Designing a minibinder for a cyclic phosphodiesterase-like protein

An aspartate on a loop stands out at this site, offering a negative charge beside a stretch of backbone available for hydrogen bonds. It belongs to a cyclic phosphodiesterase-like protein from Bacteria division WOR-3, the target of a 66-residue minibinder. All structures here were predicted, and every effect on binding reflects a model's assessment of the interface, with nothing measured.

The target sequence, possibly one domain of the protein: MYYKKEVYSLWLMPTGRTRDDLQRLIVDLSKKHSTPRFEPHVTLIGEIQSPVSELKSKTEKLATLIEPLEIKLREVAYLNQFFRCMFIKAEKTKALMNARSIACTELAQDNDKNYMPHLSLMYGDLALSTKLGVIQEIGKELAVDFGITDFHLYYTGGQPIEWHPVLRVRLGC

The starting binder: MSESERRRLLEQLAARVAAYYEERGGTVDLPTREVVAEVAPGFPDLDPELTAFLLNEIYERQRPDI

Predicted complex (target, then binder):
């Protein structure tokens, strides 16, 4: 049996009203389409296989190297991929892409040239017509800006319902 | 069935699913699970349980950015 413990993702997460609005949208879509629920996030590095104590230490060090930054969401998009079913693309700002590059180096993770920062709205294996219907309801663009002052490390080795935070650390300290 | 044979079938099934969509351009309305059902008869080693397992493996290969 594949052992899924010790798999984590490093997330950038909205807070306050922005988080609540995005969470409401995610939950509403999940209820309507019977799809998994999850917390709103932009993945900086996903699916890191590491003992948690070592990853926490590296993440705390990494946070001292990264200043607070802005996330800018604009384009609503979809792919025929379970974990990229419906999402909002994040602009590849210099600050975000620099943070990604530093994080990959410090956590010894490959920096995939195809990295596409985004905030998912839905996971699932849905028909194209269903996804087009969602876009008709929510729009092709959702302009959402939010500040990032913390890294969030989550356990993501299992299904979305099993995901939970294991570290929150402030940037720039 | 060996783990290497299962991985070979996974790669073949995933490639066939991708081809199914590509051959039909943007007109395919079917989700991946239904495409798998359409192409599974062409795979003599698949039974329903193995097919469901491989479908989940196709989904799981899409986890790196979560």
């Amino acid at each position: 049996m594949y052992y899924k413990k010790e798999v984590y993702s490093l997330w950038l997460m909205p807070t306050g009203r922005t988080r609540d609005d995005l969470q409401r949208l995610i939950v509403d879509l999940s209820k309507k389409h019977s799809t998994p629920r999850f917390e709103p996030h932009v993945t900086l590095i996903g699916e890191i296989q590491s003992p948690v104590s070592e990853l926490k230490s590296k993440t705390e060090k990494l946070a001292t190297l990264i200043e607070p930054l802005e996330i800018k969401l604009r384009e609503v998009a979809y792919l025929n991929q379970f974990f990229r079913c419906m999402f909002i693309k994040a602009e590849k700002t210099k600050a975000l892409m620099n943070a990604r590059s530093i994080a990959c180096t410090e956590l010894a993770q490959d920096n995939d040239k195809n990295y596409m920062p985004h905030l998912s709205l839905m996971y699932g294996d849905l028909a194209l017509s269903t996804k087009l219907g969602v876009i008709q309801e929510i729009g092709k663009e959702l302009a959402v800006d939010f500040g990032i002052t913390d890294f969030h490390l989550y356990y993501t080795g299992g299904q979305p319902i099993e995901w939970h935070p294991v570290l929150r650390v402030r940037l720039g300290c | 069935m060996s783990e290497s044979e299962r991985r070979r079938l996974l790669e073949q099934l995933a490639a066939r699913v991708a081809a199914y969509y590509e051959e039909r351009g943007g007109t395919v309305d079917l989700p991946t699970r239904e495409v798998v059902a359409e192409v599974a008869p062409g795979f003599p080693d698949l039974d329903p349980e193995l097919t469901a397992f491989l479908l989940n493996e196709i989904y799981e290969r899409q986890r790196p950015d979560i």

That aspartate is the target's Asp125. In the starting model, the binder's loop and second helix met the target from Asp125 to Ser129, while its third helix and tail lay against Glu47, Gln81 to Arg84, and Trp163. Each candidate was made from the parent sequence, meaning the best design up to that point, and compared with it. All mutations are in the binder.

Candidate 1. With p.Gln62Glu, the design was far less likely to bind, by the model. Gln62, in the third helix, had rested against the target's Gln81 and hydrogen bonded to the backbone of Phe82. Glutamate has a similar shape but carries a charge and lacks the amide hydrogen bond donor. That may have mattered in this sequence, though the mutant had no reliable placement in which to check it.

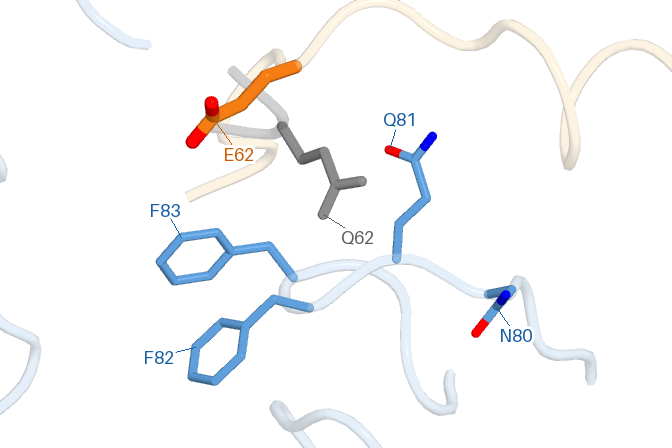
The p.Gln62Glu site with target Asn80 to Phe83, showing the old side chain in gray, the new one in orange and target residues in blue. Each close-up shows one of several predicted models, with close polar atoms joined by dashes; some don't hold up in repeat predictions, and the text doesn't count them.

Candidate 2. The mutation p.Pro64Ala ranked far lower than the parent sequence. Pro64, near the end of the third helix, had only grazed the target's Gly46 and Glu47, and the model could not place the alanine version with confidence. Proline restricts the backbone, so a change in the shape of the tail is possible, but such faint contacts do not explain the drop.

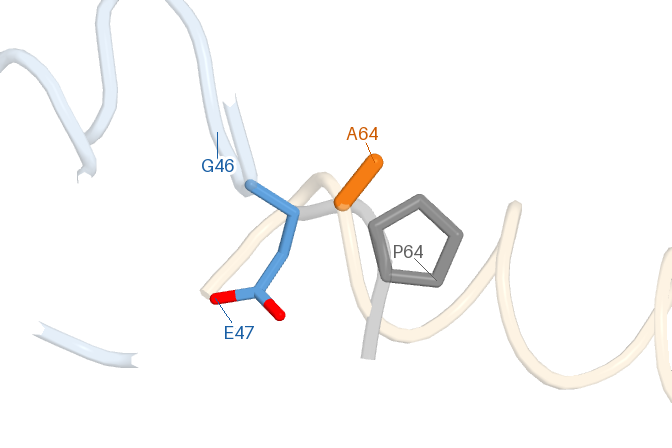
The p.Pro64Ala site beside target Gly46 and Glu47.

Candidate 3. Combining p.Leu55Phe with p.Pro64Ala also left the design much less likely to bind, by the model. Leu55, in the third helix, had made no lasting contact with the target, and again no dependable complex emerged. Since the alanine had already done this alone, the only lesson about the larger phenylalanine was that it offered no rescue.

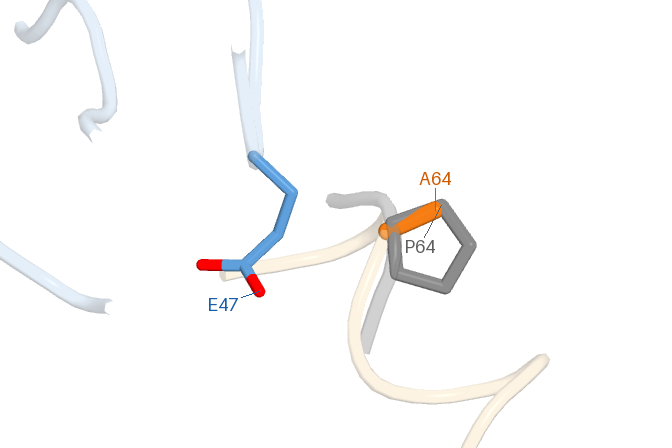
The p.Pro64Ala site with target Glu47.

Candidate 4. The pair p.Pro31Thr and p.Gln62Glu ranked higher and became the parent sequence. Thr31, in the loop before the second helix, lay against the target's Asp125, Leu126 and Ala127, just as proline had. Glu62 stayed against Gln81 without the hydrogen bond to Phe82. Elsewhere, the backbone of binder Ile66 gained a hydrogen bond to target His41, and binder Arg63 came near the like charge of target Lys4.

Because p.Gln62Glu alone had ranked far lower, the comparison points to threonine as the helpful change, at least alongside Glu62. Its contacts were the same as proline's, so any benefit may have come from a less constrained loop.

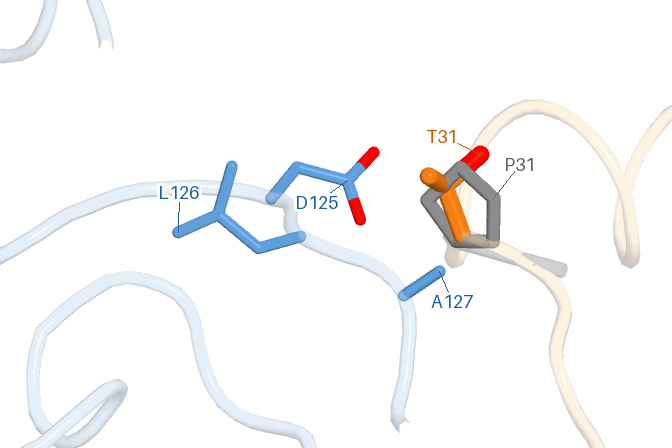
The p.Pro31Thr site against target Asp125, Leu126 and Ala127.

Candidate 5. A steep fall in rank followed p.Asp29Ser with p.Glu60Ile, and the binder's position became uncertain. Asp29, in the binder's loop, had hydrogen bonded to the backbone of target Leu128 and Ser129 and to the Ser129 side chain. A carboxylate suits such exposed backbone donors on a helix, and serine is shorter and neutral. Glu60, in the third helix, had merely brushed the target's Lys4, Phe83 and Gln159. That makes Asp29 the likelier loss, although the mutations were not separated.

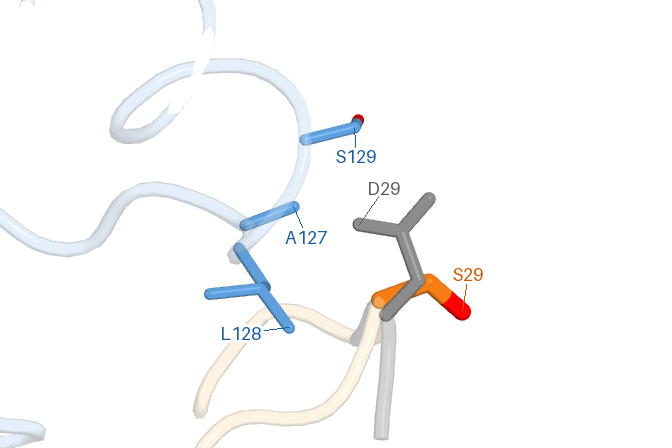
The p.Asp29Ser variant laid onto the earlier design's pose, with target Ala127, Leu128 and Ser129.

Candidate 6. By the model, p.Asp29His with p.Tyr59Val was far less likely to bind. Histidine replaced the compact carboxylate at position 29 with a bulkier ring. Tyr59, in the third helix, had lain against target Phe82 and Asp125 and hydrogen bonded to the latter, whereas valine has neither that reach nor a hydroxyl. No trustworthy arrangement was found, and either mutation could have been responsible.

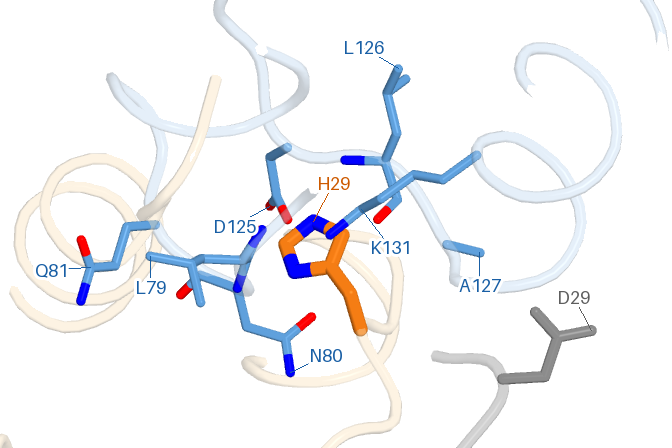
The p.Asp29His variant laid onto the earlier design's pose, with target residues including Asn80, Gln81 and Asp125 to Ala127.

Candidate 7. On its own, p.Thr31Ile ranked far lower. Threonine had fitted against the target's Asp125 to Ala127, but with isoleucine the model no longer settled on a complex. Both side chains branch close to the backbone, and isoleucine is larger and wholly nonpolar. Since the compact proline had also been accommodated here, limited room is a plausible explanation.

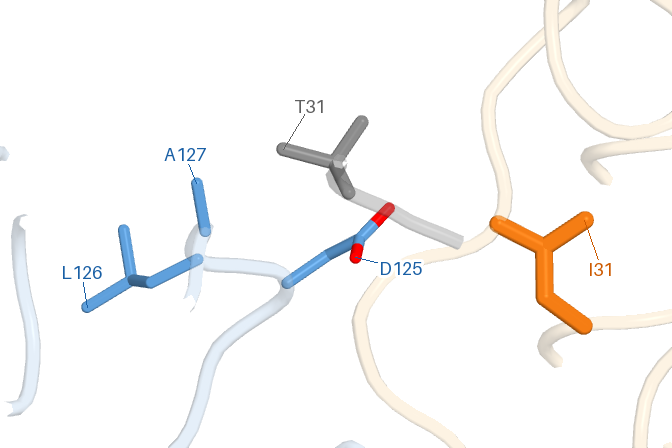
The p.Thr31Ile variant laid onto the earlier design's pose, with target Asp125, Leu126 and Ala127.

Candidate 8. Together, p.Arg33His and p.Ile66Gln made binding much less likely, by the model. His33, in the second helix, kept the backbone hydrogen bond that arginine had made to target Asp125. At the binder's tip, Gln66 still touched target Phe83 and Trp163 and gained a hydrogen bond to Glu47, but the backbone bonds to His41 and Thr43 disappeared. A polar amide may suit those aromatic neighbors less well than isoleucine, though losing arginine's charge near Asp125 could also have contributed.

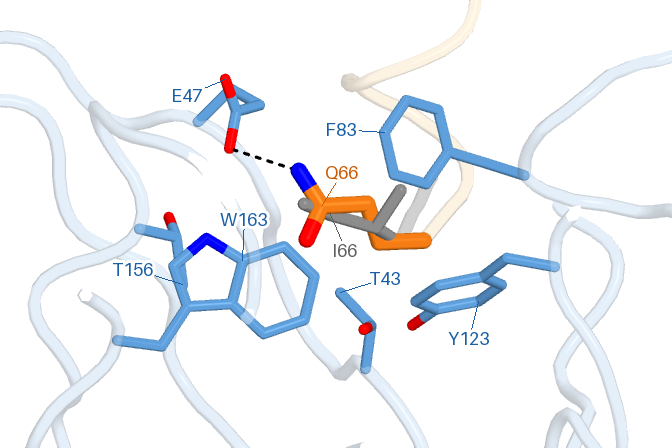
The p.Ile66Gln site with target residues including Thr43, Glu47, Phe83 and Trp163.

Candidate 9. The conservative mutation p.Asp29Glu sent the design far down the ranking. The hydrogen bonds to target Leu128 and Ser129 vanished, and Glu29 found no consistent partner. The binder also shifted, and its Thr32 lost a hydrogen bond to target Asp125. The charge was unchanged and the side chain just one carbon longer, which suggests that this position depends on aspartate's exact reach.

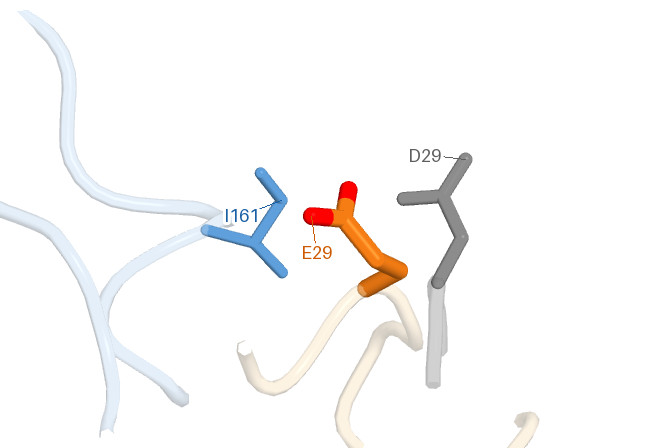
The p.Asp29Glu site, with the old binder laid onto the new pose and target Ile161 drawn.

Candidate 10. The design carrying p.Glu62Gln and p.Asp65Tyr ranked far below the parent sequence. Gln62 regained its hydrogen bond to the target's Phe82 backbone and touched Phe82 and Phe83. Asp65, at the end of the third helix, had formed a salt bridge with target Arg84 and a backbone hydrogen bond to His118; tyrosine simply leaned on Gln81 and Arg84.

The binder moved, gaining contacts through Thr31 and Tyr59 but losing Asp29's hydrogen bonds to target Leu128 and Ser129. The bulky tyrosine may have forced that trade, though it was not tested alone.

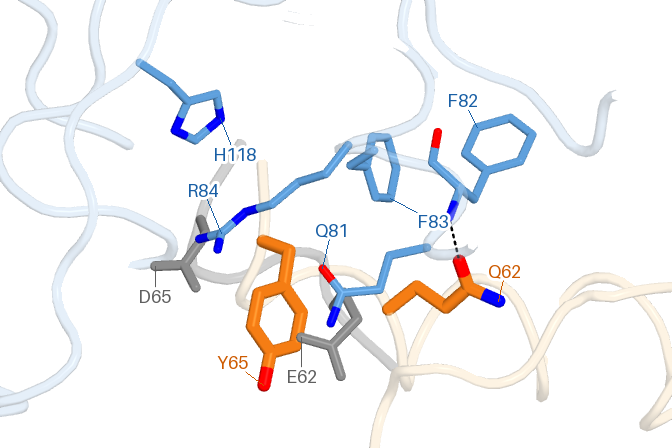
The p.Asp65Tyr and p.Glu62Gln sites with target Gln81 to Arg84 and His118.

Candidate 11. With p.Pro64Leu and p.Asp65Leu, the rank was essentially unchanged, and the parent sequence was retained. Leu64 touched target Glu47 as proline had. Leu65 gave up the salt bridge and the bond to His118, but stayed against Arg84 and hydrogen bonded to it through the backbone. The salt bridge was therefore dispensable in this pairing, perhaps because leucine could lie along the nonpolar part of the arginine side chain.

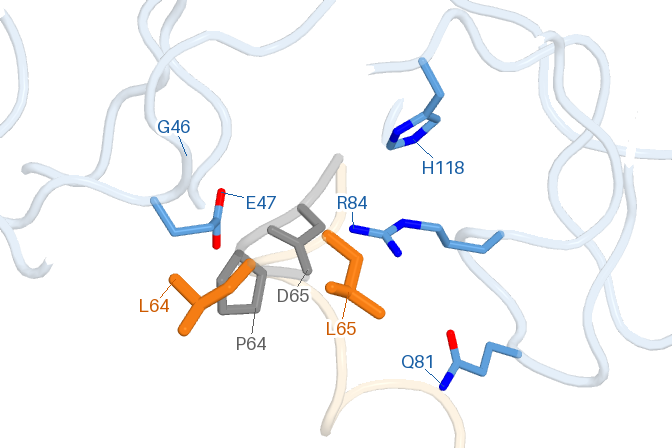
The p.Asp65Leu and p.Pro64Leu sites with target Gly46, Glu47, Gln81, Arg84 and His118.

Candidate 12. Binding became far less likely, by the model, with p.Thr31Asn and p.Arg63Leu, which yielded no convincing complex. Arg63, in the third helix, had formed a salt bridge with target Glu47, rested on Phe83 and hydrogen bonded to the backbone of Thr156 and Gly158. Leucine can supply only the nonpolar part of that. However, asparagine also altered the sensitive position facing Asp125 to Ala127, so the cost cannot be assigned to Arg63 alone.

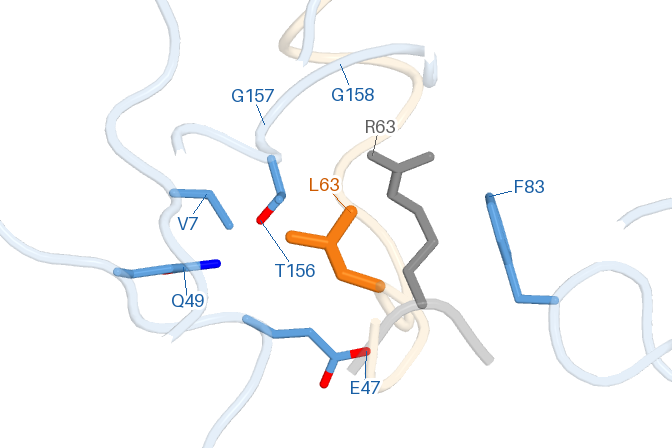
The p.Arg63Leu site with target residues including Glu47, Phe83 and Thr156 to Gly158.

Candidate 13. The mutations p.Glu62Met and p.Asp65Asn ranked much lower. Met62 stayed against target Gln81, but Asn65 lost the salt bridge and only skimmed Arg84, His118 and their neighbors. A new hydrogen bond from binder Glu60 to target Gln159 did not make up the difference. Given the leucine in candidate 11, losing close contact with Arg84 may have mattered more than losing charge, though methionine could share the blame.

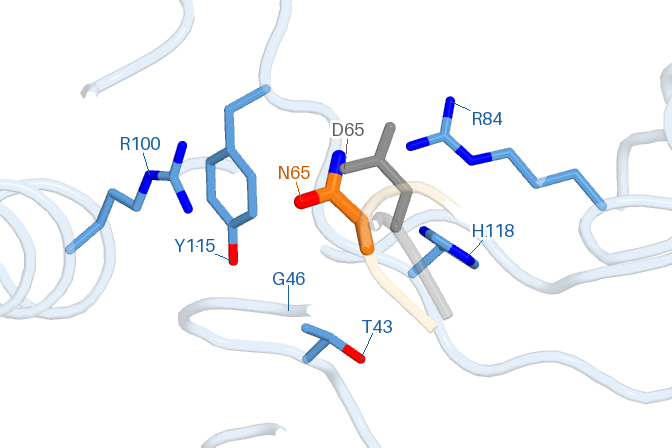
The p.Asp65Asn site with target residues including Thr43, Gly46, Arg84 and His118.

Candidate 14. By the model, p.Tyr21Phe was more likely to bind, and it was carried forward. This first-helix residue lay against target Asn80 both before and after. Tyrosine's hydrogen bond to Asn80, seen in the starting design, was already absent in the parent sequence, so removing an unpaired hydroxyl may have made the ring easier to bury. The contacts do not establish this, and binder Thr32 even lost a hydrogen bond to target Asp125.

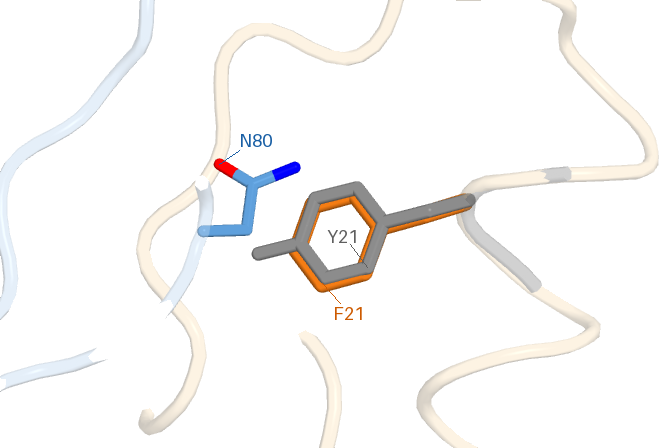
The p.Tyr21Phe site beside target Asn80.

Candidate 15. Adding p.Thr32Ile and p.Pro64Ala gave a design that ranked higher and took over as the parent sequence. Ile32, in the second helix, kept threonine's backbone hydrogen bond to target Asp125 and added close contact with Asn80, Gln81 and Asp125. Ala64 scarcely met the target, while binder Ile66 gained contact with target Thr156.

The larger side chain at position 32, filling space between two target loops, is the more evident explanation, but it was not isolated. Notably, the alanine that had been so costly in the starting sequence was accommodated in this one.

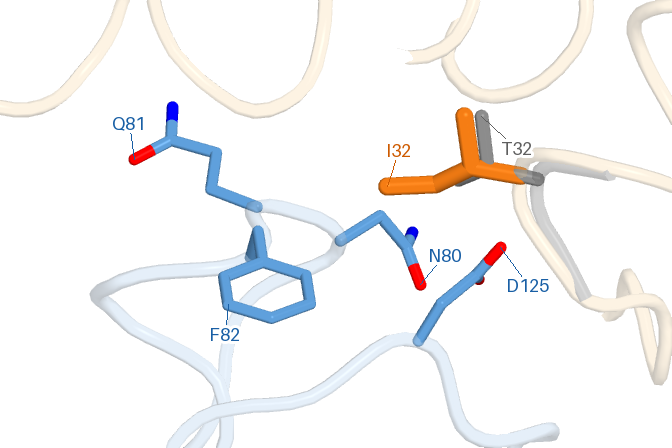
The p.Thr32Ile site with target Asn80, Gln81, Phe82 and Asp125.

Candidate 16. The single mutation p.Tyr59Lys ranked lower. Lysine still touched target Phe82 but lost both the close contact and the hydrogen bond with Asp125. Although a positive charge might seem a natural partner for that aspartate, no salt bridge formed. Tyrosine's rigid ring and hydroxyl probably span the two target residues better than a flexible chain.

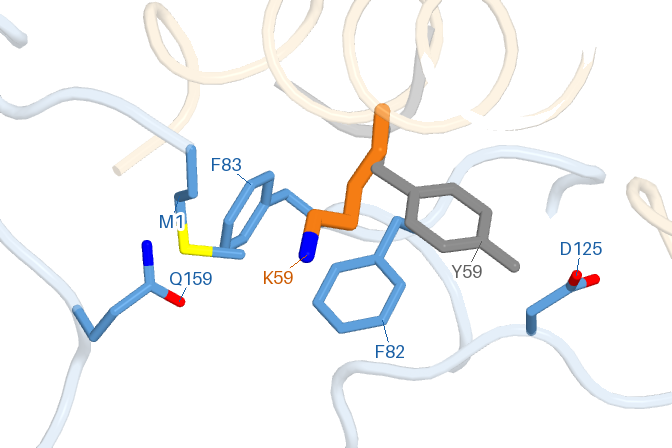
The p.Tyr59Lys site with target residues including Phe82, Phe83 and Asp125.

Candidate 17. With p.Leu55Phe and p.Asp65Ser, the design was far less likely to bind, by the model. Phe55 reached target Asp125, which leucine had not, while binder Tyr59 lost its hold on that residue and met Phe83. Ser65 still touched target Arg84 but lost the salt bridge and its contacts with Thr43 and His118.

Binder Ile66 also lost its backbone bond to target Ser9, and new polar contacts from Glu60 and Glu62 did not compensate. Phenylalanine may have displaced Tyr59, serine may have loosened the tail, or both.

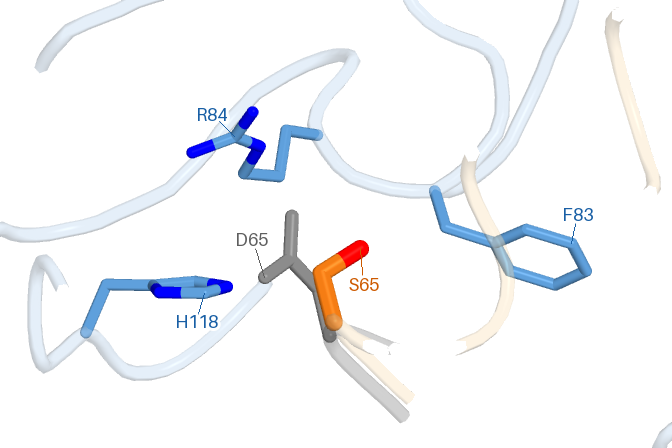
The p.Asp65Ser site with target Phe83, Arg84 and His118.

The best design was candidate 15, carrying p.Tyr21Phe, p.Pro31Thr, p.Thr32Ile, p.Gln62Glu and p.Pro64Ala. It ranked far above the starting binder, and its interface was predicted with confidence.

The final sequence: MSESERRRLLEQLAARVAAYFEERGGTVDLTIREVVAEVAPGFPDLDPELTAFLLNEIYERERADI

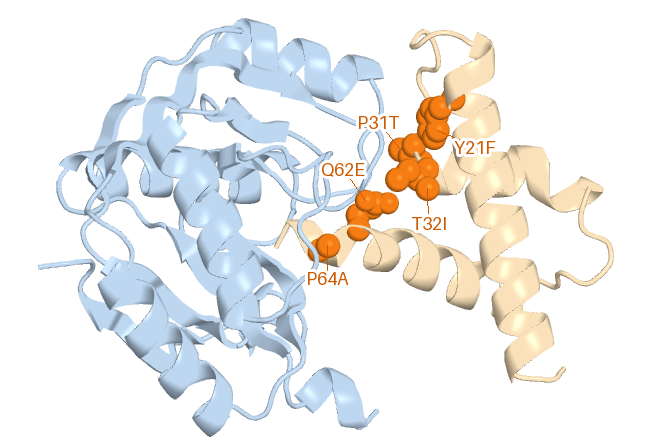
The whole final complex, with the target in pale blue, the binder in pale orange and side chains that differ from the start as orange spheres.

Along the target's Asp125 to Ser129 stretch, the predictions favor aspartate at binder position 29, where even glutamate lost the hydrogen bonds, and a compact threonine at 31 over isoleucine. The backbone at 32 and 33 should stay bonded to Asp125, with tyrosine at 59 spanning Asp125 and Phe82. Beside target Asn80, they favor nonpolar side chains: phenylalanine at 21 and, less certainly, isoleucine at 32.

At the binder's tail, the evidence comes mostly from paired mutations. The predictions favor keeping Arg63 for target Glu47 and the backbone of Thr156 and Gly158, and a hydrophobic Ile66 against Phe83 and Trp163. Position 65 appears to need a good fit against Arg84, which aspartate provided and leucine matched in one pairing; designs with tyrosine, asparagine or serine there ranked far lower. The choices at 62 and 64 depended on the surrounding sequence. Above all, the predictions favor avoiding mutations that gain new contacts at the expense of those made by Asp29 and Tyr59.